A phenylalanine lies exposed on a strand of this target, a greasy ring with acidic side chains close by, and a binder has to satisfy both. The target is a putative polyketide cyclase/dehydrase and lipid transport protein from Methylocella tundrae, possibly one domain of it, and the binder is a nanobody. Every structure and every effect on binding described here is a computed estimate, and none has been tested at the bench.

Target sequence: MPGFSAQIEIKAPAAEVFAFVSDINDMPRYLPTVEKANWSGEDRVHLEGAANGRPYAVDGRLHIDADAMQMSWGSLERESYHGELQVFETDEGSELACRIEFQPHLQTMENLAGAAVPDADFIKAKLDAVLRAAKQAVESQRKAAAGEGELEPANKGDYKLVF
Starting nanobody: QVQLQESGGGLVQAGGSLRLSCAASGNTSRIRTMGWYRQAPGKEREFVAGIRYFGETGYADSVKGRFTISRDNAKNTVYLQMNSLKPEDTAVYYCAVRRRAGGSFGGGYDYWGQGTQVTVSS

Co-folded model of the target and the binder:
């Protein structure tokens, strides 16, 4: 079964990165085809969303090992799709690494690429984009939590009010 | 702390094959890179092969095409398939692991095994 791997460095502690990517409520923020995710049983999730305007609803397997900062997922039956992610520490933050495996002619390649016949470069670019979205979301949350956001322009108002 | 146990070494004739194994135990979570080094008598230890968590590999030029590294993450085990062995491959082979990401395949290993002898006779 073909497989694709990618990784990205994120300027945040490994535990924070893993908490974000393993929270199913955050999946729509980094998985653009996912609109809604719900637990439907032990290690079972229900996903709803759309790919190129075509709605879908599917159940899948999702296992979270928080102590290992590892998450795996896949189709419920014969393994037309399987994925895994792992968070590692770096000297400056974290590395989020992932791998997906699927049979493109059996999987809904239209869901990934629409009517086009995708090649390996397209699938890899899609995976890279998912990782970039996760990086951006986590780093933006971290900046807001540290009080570095633009939502503090009230310093001008506070200065004037202090007067 | 990680403990590493190599096995599979031995004596083999030139042109033969051996398969080395190294099992990691202890705190084995988040082992980013596993690798093999070797040291012949009177020489410096040299990098042989490395493999990252999702299967990316790197090899020393002297073994490319003859050696294949693989890992089984469920068993925390790394393997080195050595084919077309030459007398120059005679060395003690060491397993090593690294937790942190970044860097090349040949650097920054945190934990080392005790080594297994490979002897290739002509």
């Amino acid at each position: 079964m073909p497989g694709f791997s990618a990784q990205i460095e994120i300027k945040a502690p490994a535990a924070e990165v893993f908490a974000f990517v393993s929270d199913i409520n955050d999946m729509p923020r980094y998985l653009p085809t996912v609109e809604k995710a719900n637990w439907s049983g032990e290690d079972r999730v229900h996903l709803e969303g759309a790919a190129n305007g075509r709605p879908y609803a599917v159940d899948g397997r999702l296992h979270i090992d928080a102590d290992a900062m590892q998450m795996s997922w896949g189709s419920l039956e014969r393994e037309s799709y399987h994925g895994e992610l792992q968070v590692f520490e770096t000297d400056e933050g974290s590395e989020l690494a992932c791998r997906i495996e699927f049979q493109p002619h059996l999987q809904t390649m239209e869901n990934l690429a629409g009517a086009a016949v995708p090649d390996a470069d397209f699938i890899k670019a899609k995976l890279d984009a998912v990782l970039r979205a996760a990086k951006q979301a986590v780093e933006s949350q971290r900046k807001a939590a540290a009080g570095e956001g633009e939502l503090e322009p009230a310093n001008k108002g506070d200065y004037k009010l202090v007067f | 702390q990680v403990q590493l146990q190599e096995s599979g070494g031995g004596l083999v004739q030139a042109g033969g094959s051996l398969r080395l194994s190294c099992a990691a135990s202890g705190n084995t979570s988040r082992i980013r890179t596993m690798g093999w080094y070797r040291q012949a008598p009177g020489k410096e230890r040299e990098f042989v092969a490395g493999i990252r968590y999702f299967g990316e590999t790197g090899y020393a030029d002297s073994v490319k095409g003859r050696f294949t590294i693989s890992r089984d993450n469920a068993k925390n085990t790394v393997y080195l398939q050595m084919n077309s062995l030459k007398p120059e491959d005679t060395a003690v082979y060491y397993c090593a692991v690294r937790r942190r990401a970044g860097g090349s395949f040949g650097g920054g290993y945190d934990y080392w095994g005790q080594g297994t002898q490979v002897t290739v006779s002509s």

Residues are numbered sequentially along each chain. The target's exposed phenylalanine is F88. In the starting model, three binder residues lie against it: R30 and R32 from CDR1 and Y53 from CDR2. R30 also hydrogen-bonds to the backbone of the target's D67, R32 forms a salt bridge with the target's E95, and Y53 hydrogen-bonds to its E84. Nearby, the binder's S29 touches the target's A68, and F54 sits among its E84, L85, A97, C98 and R99. From CDR3, R100 forms salt bridges with the target's E89 and D91 and hydrogen-bonds to the backbone of T90, while A101 pairs backbone to backbone with E89 and rests on E95. This starting design is the first current lead.

Round 1 tries F54Y+A101S. Should these replacements be made, predicted recognition of the target will deteriorate sharply, so the lead stands. F54 begins among the target's E84, L85, A97, C98 and R99, and A101 on its E89 and E95; afterwards the model can't place either new side chain reliably. Each replacement adds just one hydroxyl group, and the contacts don't explain so large a drop or say which change matters.

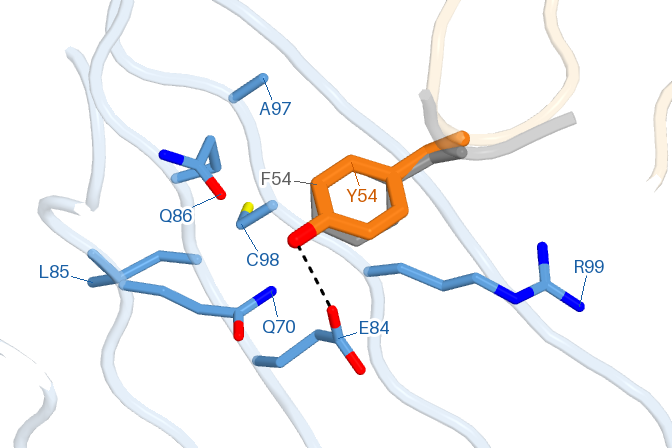
Binder replacement F54Y, with the old side chain in gray, the new one in orange and target residues Q70, E84, L85, Q86, A97, C98 and R99 in blue. In every panel, a dashed line is a polar contact in that particular model; some don't hold up in repeat predictions, and the text doesn't count them.

Round 2 tries R99K+G102S, both in CDR3. For this variant, predicted target affinity is higher than the current lead's, and it becomes the new lead. The contacts offer no explanation: R99 only grazes the target's F88, as does K99, and position 102 has no lasting contact before or after. Lysine keeps arginine's positive charge, and serine adds a small polar group.

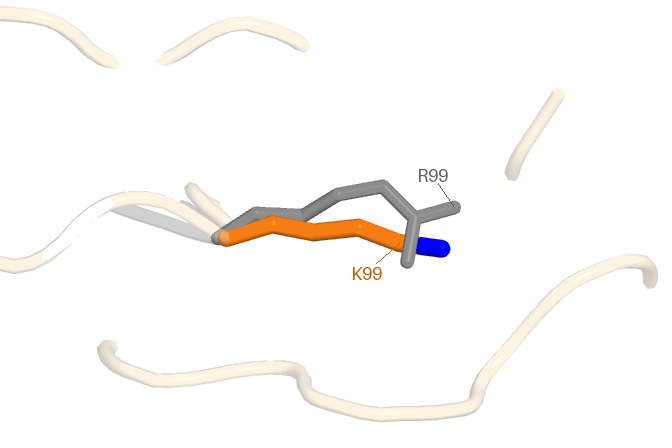
Binder replacement R99K, with no target residue close enough to be drawn.

Round 3 tries R32H+A101Y. Regarding the target, this variant is predicted to be a far worse binder than the current lead, and it is dropped. H32 stays against the target's F88 but trades the salt bridge with E95 for a hydrogen bond. Y101 touches the target's T90 and E95, yet the backbone pairing with E89 is gone, and the binder's R30 leaves F88. Perhaps the bulky tyrosine disturbs that pairing, though the two replacements aren't separated here.

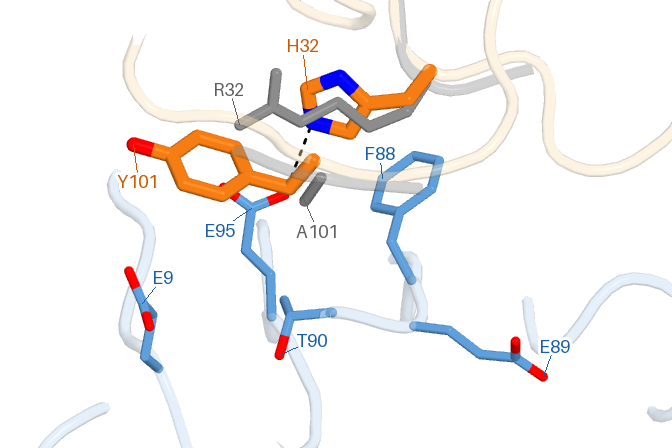
Binder replacements R32H and A101Y beside target residues E9, F88, E89, T90 and E95.

Round 4 tries R32H+T33L+F105Y. The annotation for the binder: these replacements are predicted to make it bind the target better, and it becomes the current lead. H32 again lies on the target's F88 and hydrogen-bonds to E95 where arginine had a salt bridge. Positions 33 and 105 have no lasting target contact before or after, so the contacts don't show where the gain comes from. In this new lead, the binder's A101 also touches F88.

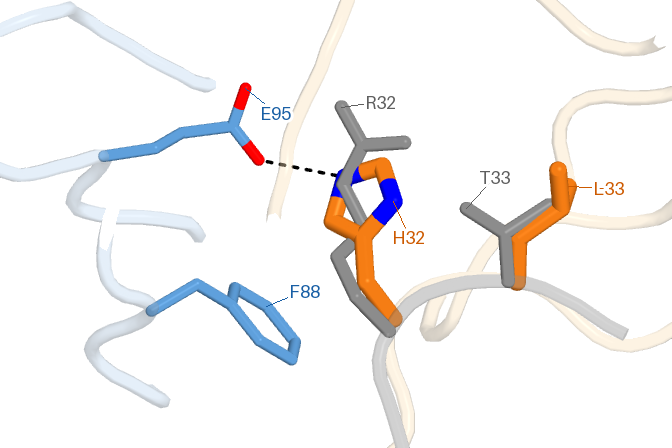
Binder replacements R32H and T33L, with target residues F88 and E95.

Round 5 tries R30N+F54L+A101Y. With these installed, the binder is expected to prove far inferior, and the lead is kept. R30 had bonded to the target's D67 backbone and covered A68 and M69; F54 had sat among E84, A97, C98 and R99; A101 had paired with E89. None of the three new side chains gets a trustworthy position. One plausible cost is the loss of arginine's length and charge, but any of the three could contribute.

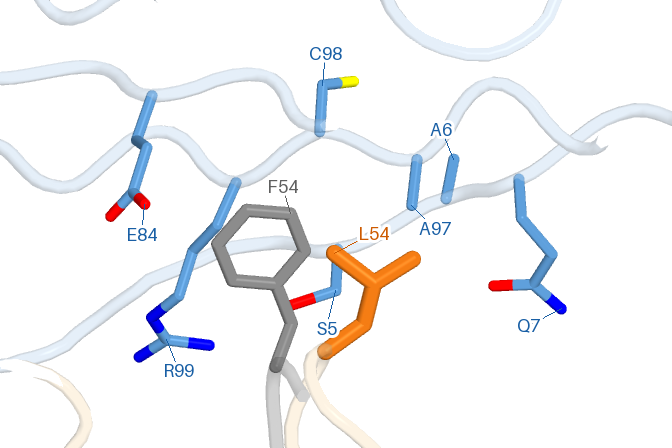
Binder replacement F54L, laid onto the earlier design's pose, near target residues S5, A6, Q7, E84, A97, C98 and R99.

Round 6 tries R30E+F54G. Should they be made, recognition of the target is predicted to deteriorate greatly; the lead is unchanged. The contacts at stake are R30's with the target's D67, A68 and M69, and F54's with E84, A97, C98 and R99. Neither replacement is placed with confidence. Glutamate puts a negative charge near the target's acidic D67, and glycine removes the ring altogether, so both may hurt.

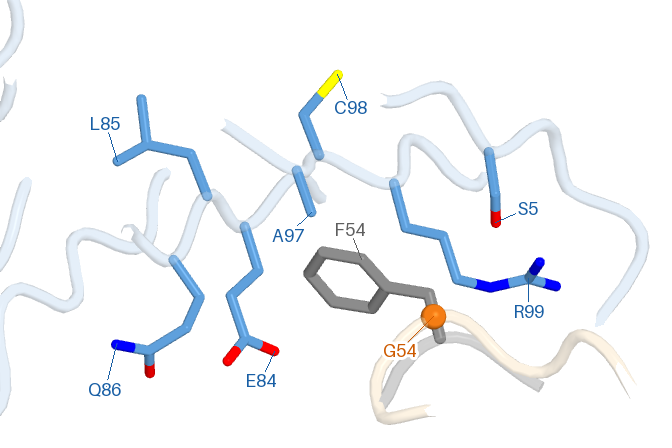
Binder replacement F54G, laid onto the earlier design's pose, near target residues S5, E84, L85, Q86, A97, C98 and R99.

Round 7 tries S29V+Y53I+F54M. Predicted target affinity for this variant is far lower than the current lead's, and it goes no further. S29 had touched the target's A68, Y53 had hydrogen-bonded to E84 while lying on Q86 and F88, and F54 had filled its place by A97 and C98. The new interface can't be modeled dependably. Two aromatic rings disappear together, which may be the main loss, but the set can't be untangled.

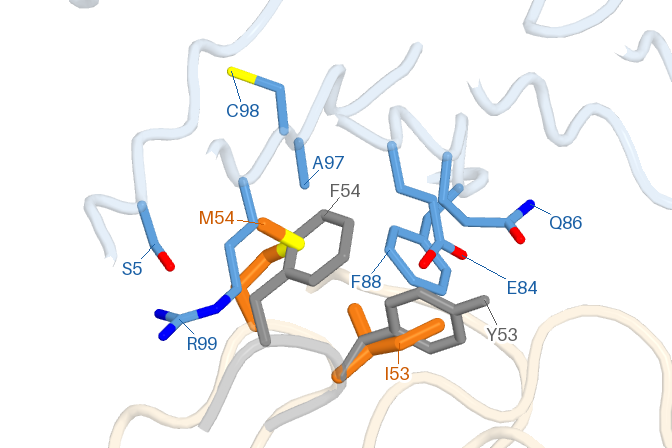
Binder replacements Y53I and F54M, laid onto the earlier design's pose, near target residues S5, E84, Q86, F88, A97, C98 and R99.

Round 8 tries H32N+F54E+R100G. Regarding the target, this variant is predicted to be a much worse binder than the current lead, which remains in place. Before the change, H32 meets the target's F88 and E95, F54 meets E84, A97, C98 and R99, and R100 bridges E89 and D91. Afterwards no dependable arrangement emerges. Glycine has no charge to offer those two acids, a likely part of the problem.

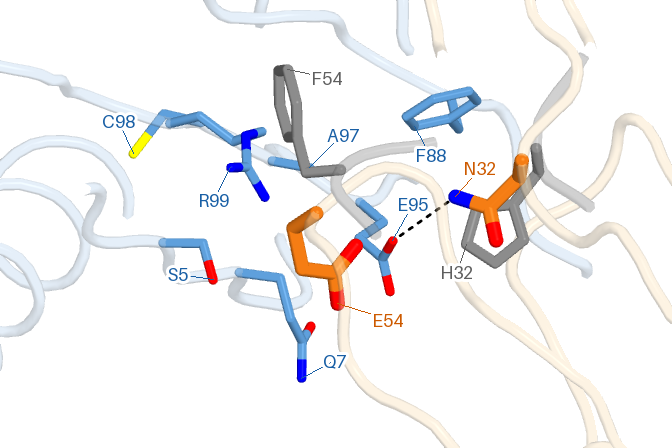
Binder replacements H32N and F54E near target residues S5, Q7, F88, E95, A97, C98 and R99.

Round 9 tries S29L+H32S+F54Y. The annotation for the binder: they are predicted to make it bind the target about as well as before, so the current lead is retained. L29 reaches the target's D67 as well as A68. S32 still touches F88 but loses the hydrogen bond to E95. Y54 keeps F54's neighbors, adds Q86 and hydrogen-bonds to E84, while the binder's Y53 swaps its own bond with E84 for one with Q70. The binder's R52 now forms a salt bridge with E95, which may offset what S32 gives up.

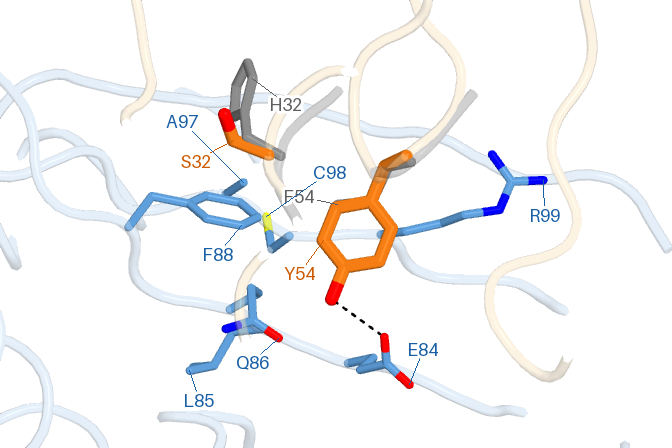
Binder replacements H32S and F54Y beside target residues E84, L85, Q86, F88, A97, C98 and R99.

Round 10 tries R30Q+R52D. With these installed, the binder is expected to prove far inferior, and the lead stays. R30 had held the target's D67 backbone and covered A68 and M69, whereas R52 had only brushed Q7. Neither new side chain is positioned convincingly. Together they remove two positive charges and add a negative one opposite an acidic surface, a probable handicap that can't be assigned to one position.

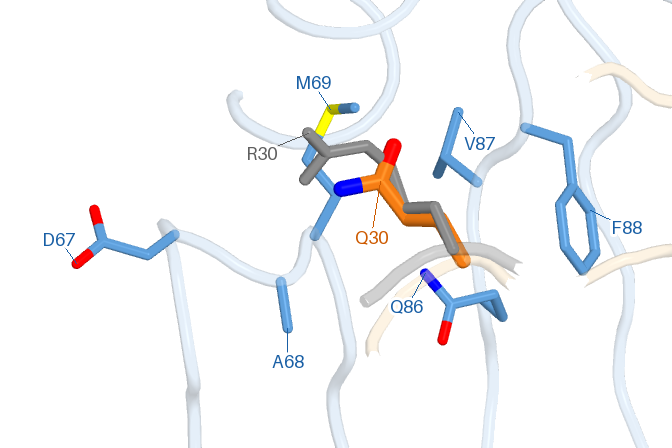
Binder replacement R30Q near target residues D67, A68, M69, Q86, V87 and F88.

Round 11 tries H32K+R100H. Should they be made, predicted recognition of the target will deteriorate severely, and they aren't carried forward. K32 looks sound: it stays on the target's F88 and forms a salt bridge with E95. At position 100, though, the salt bridges with E89 and D91 and the bond to T90's backbone vanish, leaving H100 with a faint touch on E89. Histidine is shorter than arginine and often uncharged, so the loss at 100 is the likelier cause.

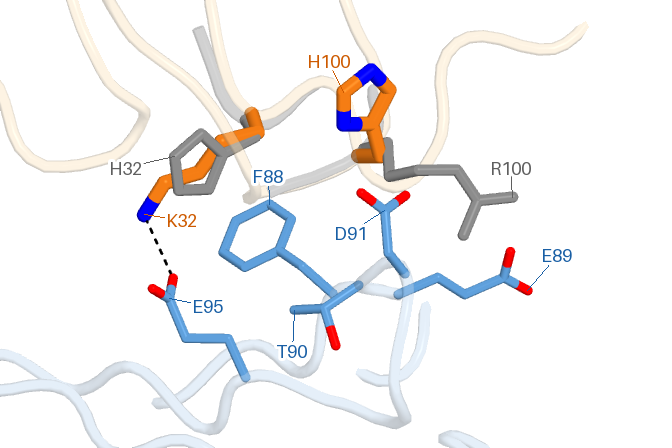
Binder replacements H32K and R100H beside target residues F88, E89, T90, D91 and E95.

Round 12 tries Y53D+F54L+R100A. Predicted target affinity for this variant is far lower than the current lead's, and the lead holds. Y53's contacts with the target's E84, Q86 and F88, F54's with A97, C98 and R99, and R100's with E89, T90 and D91 are all put at risk, and no replacement settles credibly. Aspartate beside E84 would set like charges against each other, one possible cost among three.

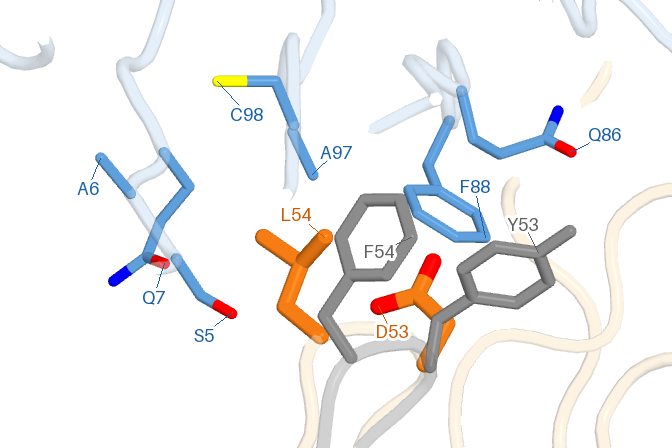
Binder replacements Y53D and F54L, laid onto the earlier design's pose, near target residues S5, A6, Q7, Q86, F88, A97 and C98.

Round 13 tries R30S+A101L. Regarding the target, this variant is predicted to be a far worse binder than the current lead, and it is set aside. R30 had bonded to the D67 backbone; A101 had touched the target's F88 and E95 and paired with E89. The model gives no reliable position for either new residue. Serine is too short to replace arginine's reach, and leucine is bulkier than alanine, so either may be at fault.

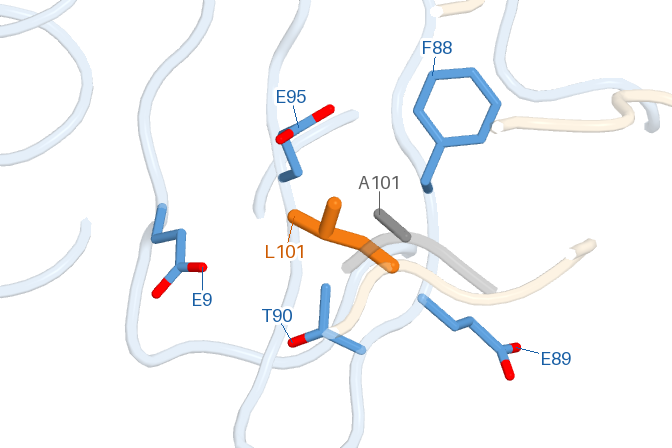
Binder replacement A101L near target residues E9, F88, E89, T90 and E95.

Round 14 tries R52F+F54L+R100L. The annotation for the binder: they are predicted to make it bind the target far worse, so nothing changes in the lead. R52 had little contact to lose, only a light one with the target's Q7. F54 and R100 had much more, the latter with E89, T90 and D91. None of the new side chains can be placed with assurance. Leucine can't form R100's salt bridges, a likely but not isolated cause.

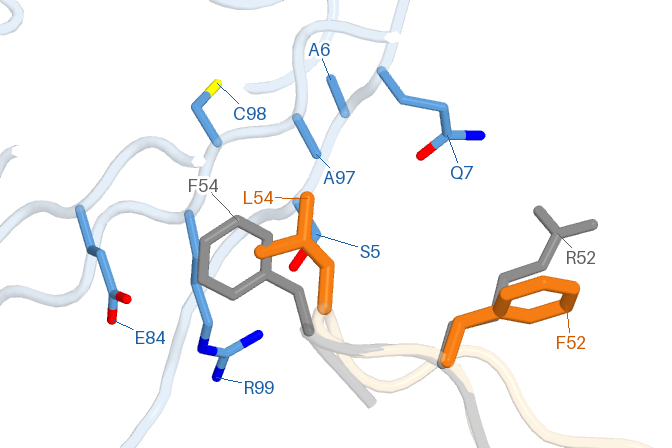
Binder replacements R52F and F54L, laid onto the earlier design's pose, near target residues S5, A6, Q7, E84, A97, C98 and R99.

Round 15 tries S29G+H32Y+R100K. With these installed, the binder is expected to prove inferior, plainly though not drastically, and the lead remains. G29 loses the target's A68. Y32 keeps F88 and the hydrogen bond to E95. K100 retains the salt bridge with D91 but loses the one with E89 and the bond to T90's backbone. New contacts appear, from the binder's R30 and F54 to Q86 and from its E56 to S5. Lysine keeps the charge but not all of arginine's bonds, which may explain the decline.

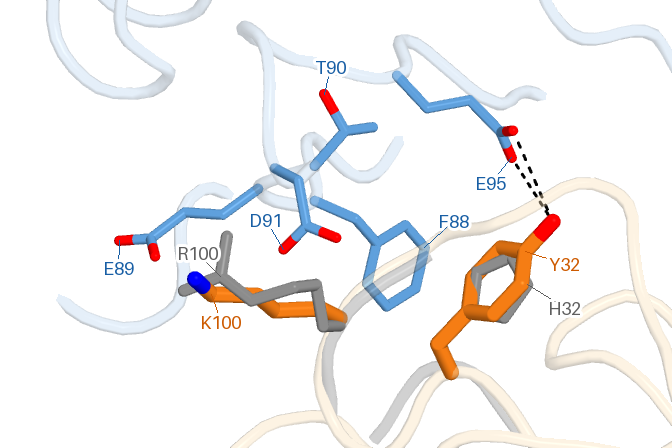
Binder replacements H32Y and R100K beside target residues F88, E89, T90, D91 and E95.

Round 16 tries H32I+Y53L+A101W. Should they be made, predicted recognition of the target will deteriorate greatly, and the lead is untouched. H32 and Y53 had supplied hydrogen bonds to the target's E95 and E84 while touching F88, and A101 had paired with E89. The altered interface has no dependable model. Isoleucine and leucine can't make side-chain hydrogen bonds, and tryptophan is far larger than alanine; the round doesn't separate these effects.

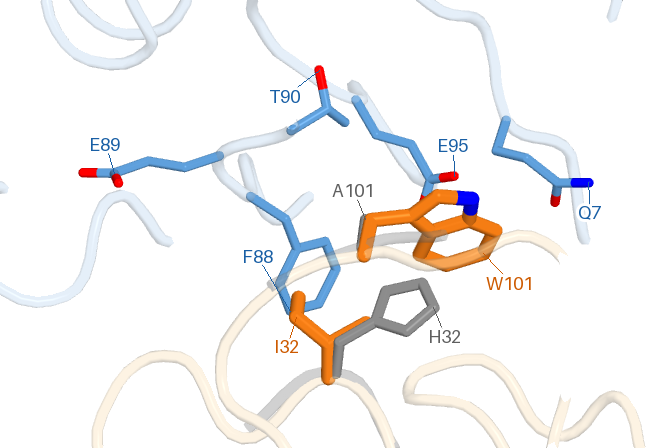
Binder replacements H32I and A101W, laid onto the earlier design's pose, near target residues Q7, F88, E89, T90 and E95.

Round 17 tries R30Q+F54N+R100S. Predicted target affinity for this variant is far lower than the current lead's, so the lead is kept. Q30 retains only the target's A68. N54 leaves its old neighbors and hydrogen-bonds to Q7 instead. S100 has only slight contact with E89, T90 and D91. The binder's Y53 gains A97, and its S102 gains T90 and a bond to D91's backbone, but these don't appear to compensate for losing two positive charges and an aromatic ring.

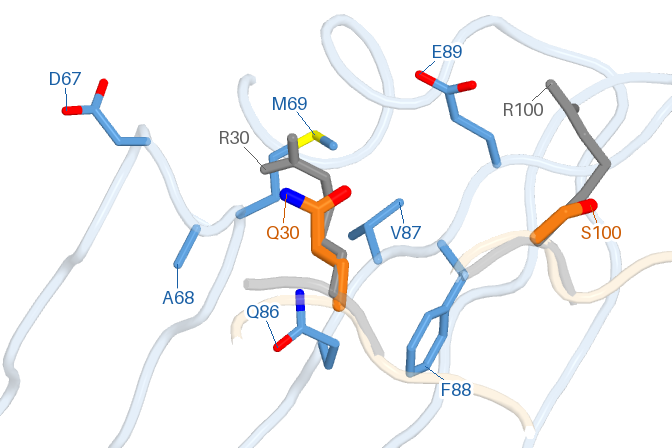
Binder replacements R30Q and R100S near target residues D67, A68, M69, Q86, V87, F88 and E89.

The best design overall is therefore the lead from round 4, which carries R32H, T33L, R99K, G102S and F105Y and is predicted to bind better than the starting nanobody.

Best nanobody: QVQLQESGGGLVQAGGSLRLSCAASGNTSRIHLMGWYRQAPGKEREFVAGIRYFGETGYADSVKGRFTISRDNAKNTVYLQMNSLKPEDTAVYYCAVRKRASGSYGGGYDYWGQGTQVTVSS

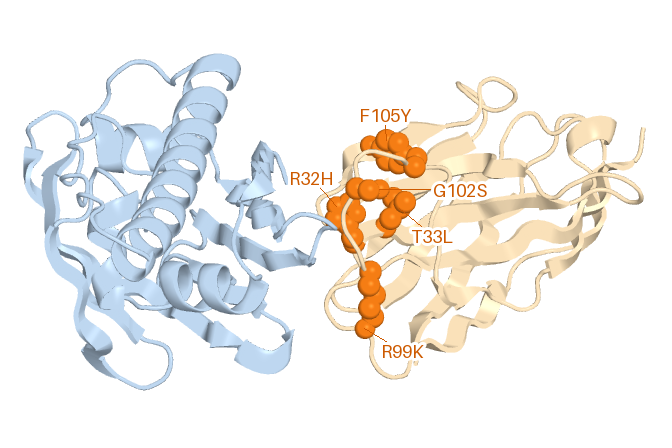
The whole complex, with the target in pale blue, the binder in pale orange and the side chains that differ from the start as orange spheres.

What does this target want from a binder? The predictions favor arginine at position 100, facing the target's E89 and D91. All six substitutes lowered the prediction, and lysine, which keeps the charge, came in the least damaging set. They also favor arginine at 30, reaching D67's backbone; asparagine, glutamate, glutamine and serine all appeared in sharply worse sets. Position 54 calls for an aromatic ring among E84, A97, C98 and R99: phenylalanine is the safe choice, while tyrosine held level in one set and failed in another. Tyrosine at 53 suits both F88 and E84, and isoleucine, leucine and aspartate all came with large losses. At 101, small alanine is favored; even serine appeared in a failing pair, so size can't be the whole story. Position 32 is more forgiving. Histidine belongs to the best design and serine to an equal one, though other choices there came with losses. Because nearly every replacement had company, these are leanings rather than proofs. The advice is to keep positive charge toward the acidic residues and aromatic rings at 53 and 54, to avoid adding negative charge or bulk at the central contacts, and to remember that changes away from the interface accompanied both gains, for reasons the contacts don't reveal.